User: The target is a MarR family DNA-binding transcriptional regulator from Verrucomicrobiaceae: MGADLCDLMFRLPEGAEREPLPEGLTRYTGFLVAKAHQRIWTLFSDECKKLGIDVHCGGVLWLLGEEGSMSQQQLGRKLRIDRTTMVKMVDALEKGKLARRKDHPEDRRVYLVEITPAGRKVLAALQKVGDQMEKKLLIGFTEDERILIRRALLALAG

The starting design is an 85-residue minibinder: MSAEEKYERLLDLMEEANSYLERVGKAMERKGAPEAAQEDLRKMARIFRRYAQYKALVAPEASEEEILRVEIFIAMLKEMLREVQ

Here is the predicted structure of the unmutated complex.
Amino acid sequence: MGADLCDLMFRLPEGAEREPLPEGLTRYTGFLVAKAHQRIWTLFSDECKKLGIDVHCGGVLWLLGEEGSMSQQQLGRKLRIDRTTMVKMVDALEKGKLARRKDHPEDRRVYLVEITPAGRKVLAALQKVGDQMEKKLLIGFTEDERILIRRALLALAG
Amino acid sequence: MSAEEKYERLLDLMEEANSYLERVGKAMERKGAPEAAQEDLRKMARIFRRYAQYKALVAPEASEEEILRVEIFIAMLKEMLREVQ
């Protein structure tokens, strides 16, 4: 049988398989999403750590690099991040010299957040890791399956 | 071939193998192949997916033996596709 030969050809090393997820919980989409997120985040974070990069503020850097400077309020709205968390993220980026606050040209009571040259270097590295990870995350799935998976996740994220 | 080049080669080969698995499956369905043969292919696909996920996400390295094994698997899938069509 072809499957029997395939099993011999592609046997995983002893001890390589992870403890199965609890069967009673795997029928719940929310549990599966949480566990998938946990694993994907760990894999991405570990790759970034090899480069000396902390990924927690990566979405803010991504948005600033792609769309240019904007207020903390705009960042929070676009990334669906609450005000208090956004302030902390921008503070961390500023402390790390990856972003800075500057006066809004039309309203001095509002600060614009802009990416720095150092921030652009980190963003480029994060993008490279992200692209490499994307190539690997859904390996073994067909193109139709990949489209459906992404569509479903986007719908759930709202 | 460097370690990086071997690994990238393996990733490309695994994507190619998945493409052929899908093509054989669709051809079997269109031609009305016996259900036992279709189930056997689905088992092959599940086994290979498990392996590909392991290599892509857990063990990101490749030996020449692993590369050759996937190349052989692709050759087998090509022959299966020719026979079904």

Where does it sit?

Advisor: Binder helix 1 lies along the target's Lys136 to Arg146 stretch, helix 3 covers its N-terminal helix around Phe10, and helix 2 spans both. All structures and binding effects here are computed, not measured.

User: Call the best design so far the parent. What does E15A with N18V do to affinity?

Advisor: It raises predicted affinity, and this candidate becomes the parent. Ala15 gives up a salt bridge to target Arg146 and contact with Ile139, while Val18 keeps target Gly140 and adds Thr142. Binder Glu8 also pairs with target Lys135. Valine may suit this loop, but neither mutation can be credited alone.

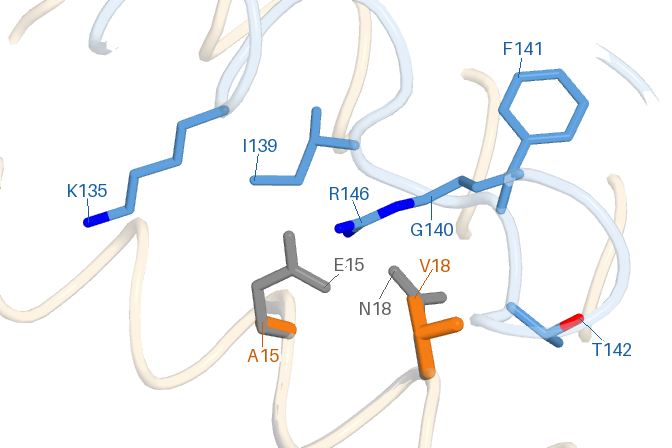
E15A and N18V near target Ile139, Gly140, Thr142 and Arg146, with old side chains gray, new ones orange and target residues blue. Dashes in these pictures mark polar contacts in a single prediction; the discussion ignores those that don't recur across predictions.

User: Does L57Q improve binding, or is it a liability?

Advisor: It's a predicted liability, so Leu57 stays. Leucine rests against target Leu43, Lys136 and Leu137. Glutamine keeps only Leu43, and its new hydrogen bond to target Arg39 apparently cannot repay the lost nonpolar packing.

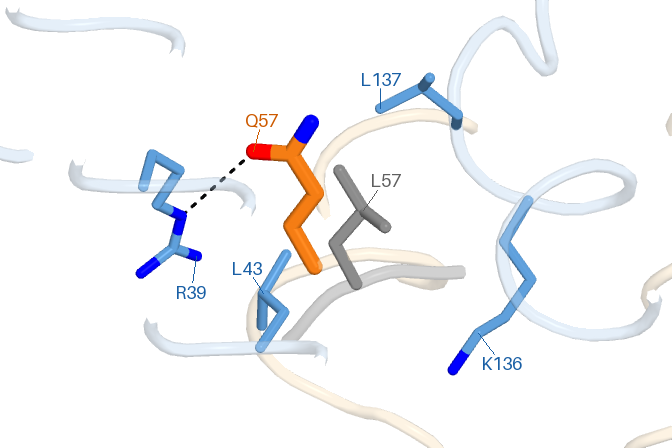
L57Q with target Arg39, Leu43, Lys136 and Leu137.

User: Would a candidate with K26S and R49N bind weaker than the parent, or stronger?

Advisor: Weaker, by prediction, so both are dropped. The binder loses salt bridges from Lys26 to target Asp144 and from Arg49 to target Glu145. Asn49 still hydrogen-bonds to target Gly140 but leaves Phe141. Less charge pairing may matter, though the two mutations' effects cannot be separated.

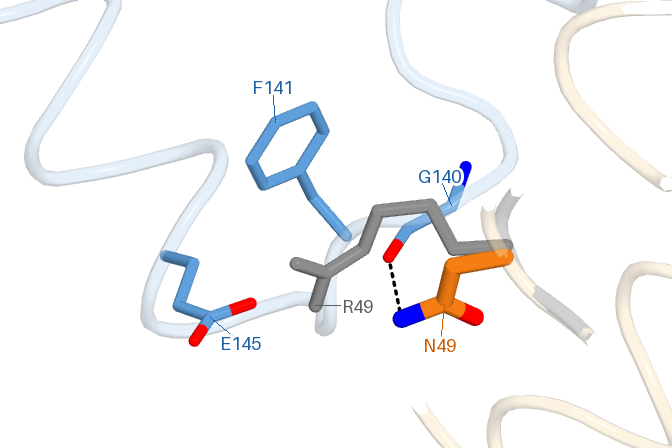
R49N with target Gly140, Phe141 and Glu145.

User: State whether A56V is favourable or unfavourable for binding.

Advisor: Neither; it is modelled as neutral, and Ala56 stays. Valine still touches target Lys136 but loses the backbone hydrogen bond to it and the contact with Ile139. Binder Leu11 and Ala15 now meet that isoleucine, perhaps compensating.

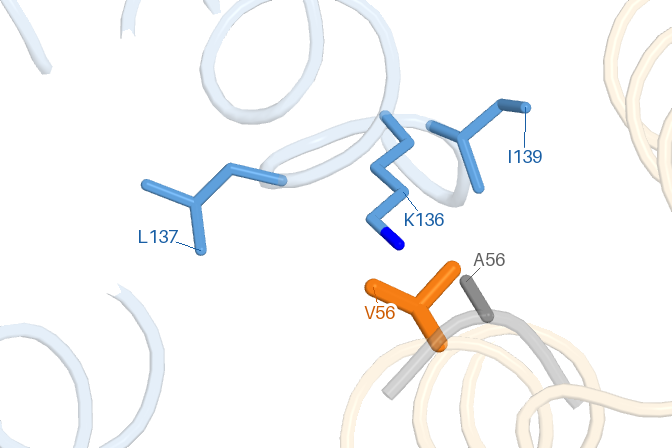
A56V with target Lys136, Leu137 and Ile139.

User: What does A56D do to affinity?

Advisor: It lowers predicted affinity sharply and is discarded. Aspartate remains against target Lys136 and Ile139, without alanine's backbone hydrogen bond. Valine loses that bond harmlessly, so the likelier cost is pressing a carboxylate against nonpolar surface. Binder Arg50 also loses its salt bridge to target Glu17.

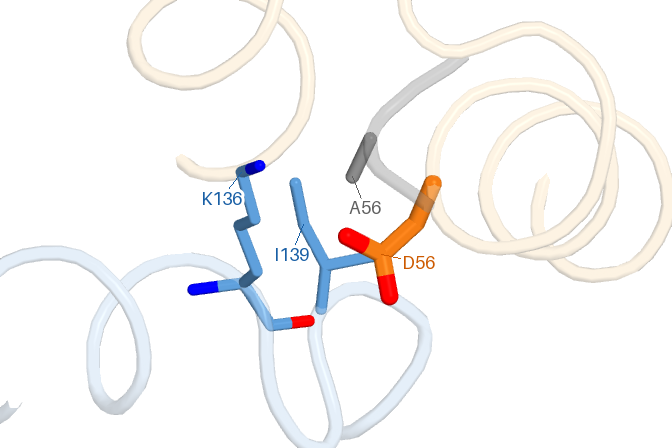
A56D with target Lys136 and Ile139.

User: Does R49L help binding, or hurt it?

Advisor: Neither, as computed, so Arg49 stays. Leucine touches target Gly140 but gives up arginine's hydrogen bond there, its Phe141 contact and its Glu145 salt bridge. Those interactions seem replaceable, possibly offset by new contacts such as binder Ala52 against target Ile139.

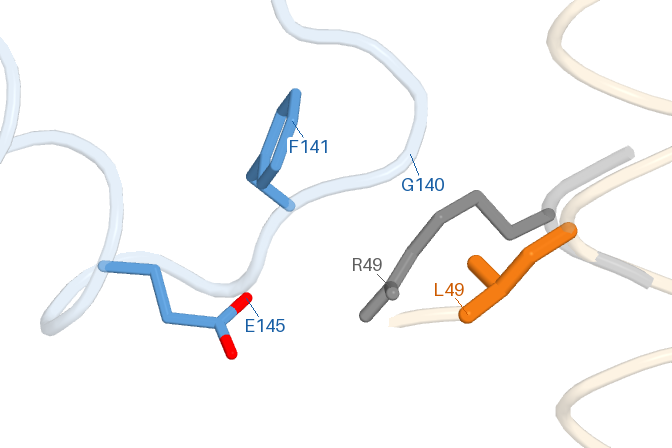
R49L with target Gly140, Phe141 and Glu145.

User: Would the L11R candidate bind weaker or stronger?

Advisor: Weaker is the prediction, and the parent stands. Leu11 only grazes target Lys135 and Ile139 here, and arginine grazes just Ile139. The cost may be indirect: binder Glu8 and Lys26 lose their salt bridges, and binder Met14 leaves target Ile139.

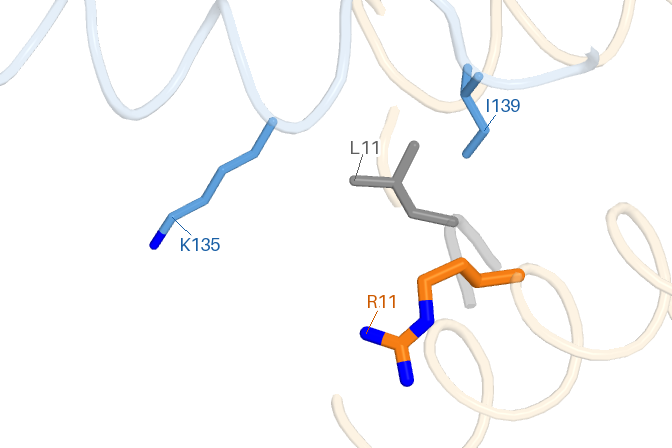
L11R with target Lys135 and Ile139.

User: Is D40N favourable or unfavourable?

Advisor: Favourable in the prediction, making this the new parent. Both side chains hydrogen-bond to the backbone of target Ala3, and elsewhere binder Leu11 settles against target Ile139. A neutral amide may be easier to shield from water, but the local contacts don't explain the gain.

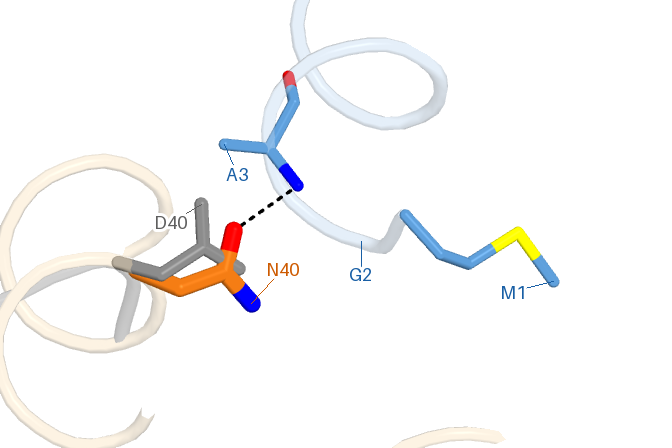
D40N with target Met1, Gly2 and Ala3.

User: What does K43Q do to affinity?

Advisor: Nothing meaningful; predicted affinity holds steady, and Lys43 stays. Either side chain leans on target Ala3, suggesting that this contact needs no positive charge.

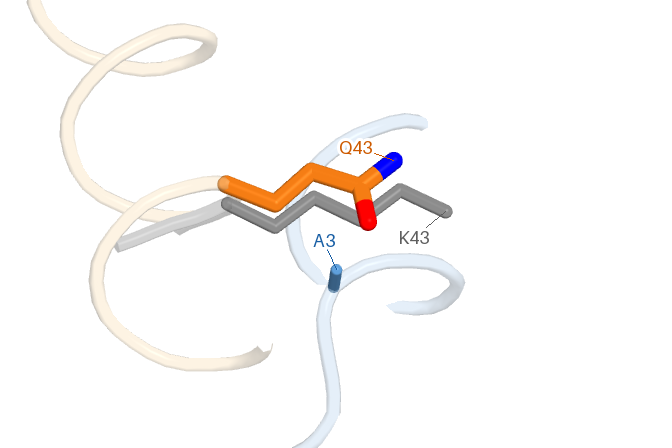
K43Q with target Ala3.

User: Does V18F improve binding, or is it a liability?

Advisor: It's a computed liability, so Val18 remains. In this parent, valine fits against target Gly140, Phe141 and Thr142, whereas phenylalanine reaches only Gly140. Binder Tyr7 and Leu11 also come off target Lys136, as though the bulky ring displaces helix 1.

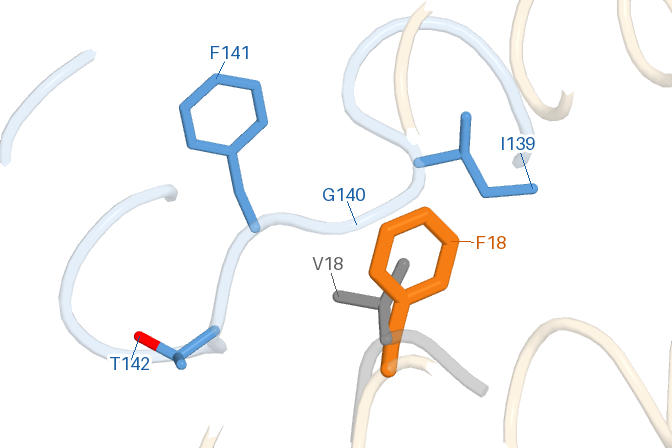
V18F with target Ile139, Gly140, Phe141 and Thr142.

User: Would K26R with Y54I bind weaker than the parent, or stronger?

Advisor: Weaker, as modelled, and neither is kept. Arg26 preserves the salt bridge to target Asp144. Tyr54 covers target Leu12, Pro13 and Ala16, but isoleucine reaches only Leu12, and binder Arg50 loses its pairing with target Asp7. Losing the broad ring is the likelier cause, though no candidate isolates it.

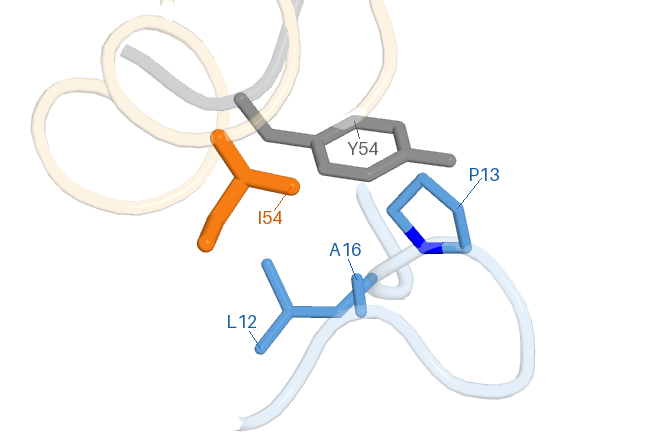
Y54I with target Leu12, Pro13 and Ala16.

User: State whether R49Y is favourable or unfavourable.

Advisor: Unfavourable for predicted binding, so the parent stands. Of arginine's target partners Gly140, Phe141 and Glu145, tyrosine retains only a contact with Gly140. So does the tolerated leucine, so the lost salt bridge cannot be the whole explanation. The rigid ring may fit this loop less well.

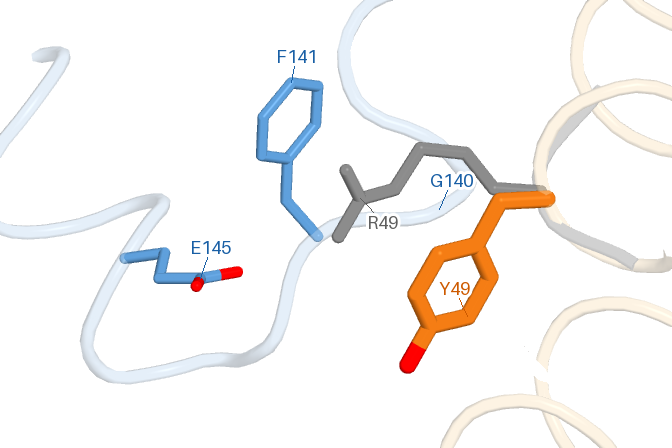
R49Y with target Gly140, Phe141 and Glu145.

User: What does L11Y do to affinity?

Advisor: It lowers computed affinity and is dropped. Leu11 now lies against target Lys136 and Ile139; tyrosine keeps Ile139 but trades Lys136 for a hydrogen bond to the Lys135 backbone. Binder Tyr7 and Ala56 lose packing too. As with arginine, a larger, more polar residue seems to unsettle its neighbours.

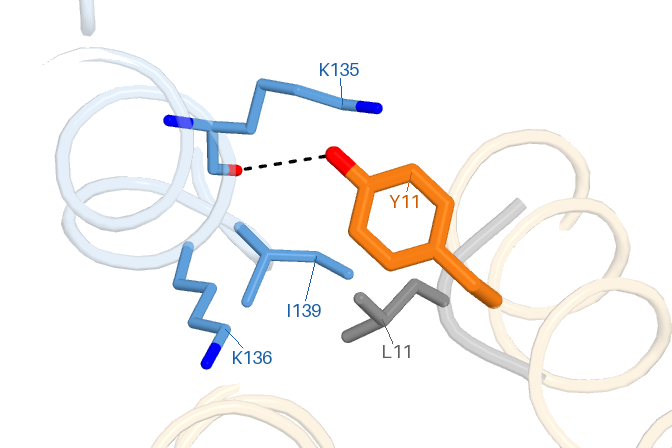
L11Y with target Lys135, Lys136 and Ile139.

User: Is F73R an improvement or a liability?

Advisor: A predicted liability, so Phe73 stays. Both residues contact target Cys6 and Phe10, but a charged group probably suits that nonpolar patch less than an aromatic ring does.

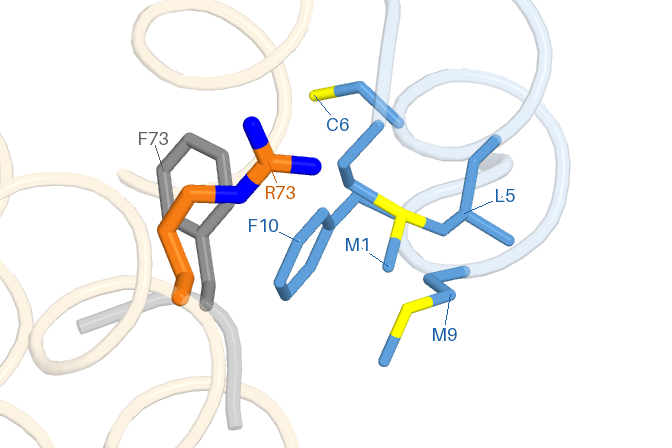
F73R with target Leu5, Cys6, Met9 and Phe10.

User: Would the V58D candidate bind weaker or stronger?

Advisor: Stronger, by prediction, and it becomes the parent. Valine hardly reaches target Arg39, whereas aspartate forms a salt bridge with it. No other contact changes, so this charge pair is the likely source of the gain.

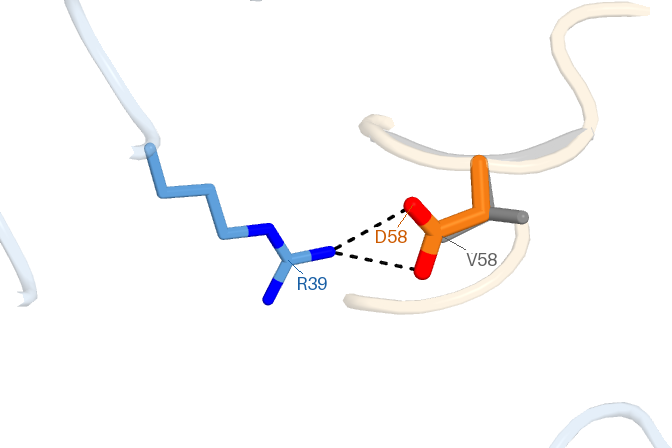
V58D with target Arg39.

User: Is F48M favourable or unfavourable?

Advisor: Neither; it looks neutral in the model, and Phe48 is retained. Methionine takes over the contact with target Phe10, suggesting that a flexible nonpolar chain can replace the ring. Binder Met76 gains target Met1, while binder Arg69 loses a hydrogen bond to target Met9.

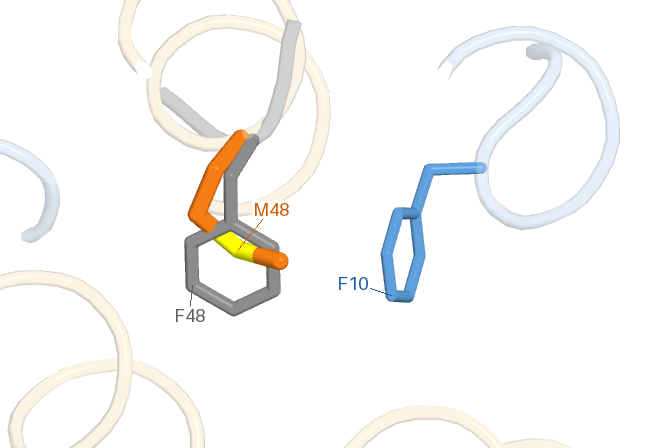
F48M with target Phe10.

User: What does A52G do to affinity?

Advisor: It lowers predicted affinity, so Ala52 stays. Alanine just brushes target Ile139 and Gly140, and glycine brushes only Ile139. Such faint contacts explain little; glycine's flexibility may instead destabilize helix 2.

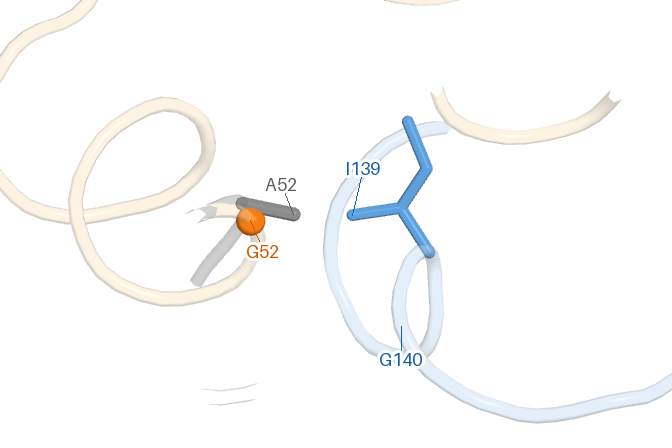
A52G with target Ile139 and Gly140.

User: Which design comes out best overall?

Advisor: The one carrying E15A, N18V, D40N and V58D: MSAEEKYERLLDLMAEAVSYLERVGKAMERKGAPEAAQENLRKMARIFRRYAQYKALDAPEASEEEILRVEIFIAMLKEMLREVQ

It is predicted to bind far better than the starting design, and its interface is modelled with confidence.

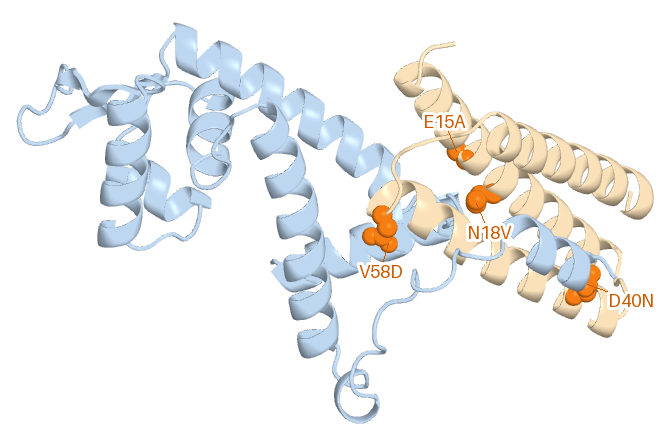
The final complex, with the target pale blue, the binder pale orange and the E15A, N18V, D40N and V58D side chains as orange spheres.

User: What does this target want from a binder?

Advisor: The predictions favor nonpolar packing on both target regions, with polar partners around it. At the target's N-terminal end, that means binder Phe73 on Cys6 and Phe10, phenylalanine or methionine at binder position 48, and probably binder Tyr54 across the Leu12 loop. Along the target's Lys136 to Thr142 stretch, it means the binder's Leu11, Leu57 and compact Val18, with a small uncharged residue at 56.

Among polar binder residues, they favor Asp58 opposite target Arg39 and Asn40 at the backbone of target Ala3. Binder Lys26 and Arg49 complement target Asp144 and Glu145, although leucine serves about as well at 49, as does glutamine in place of binder Lys43.

In the binder, they disfavor aromatic rings at 11, 18 and 49, arginine at 11 or 73, glutamine at 57, glycine at 52 and, above all, aspartate at 56.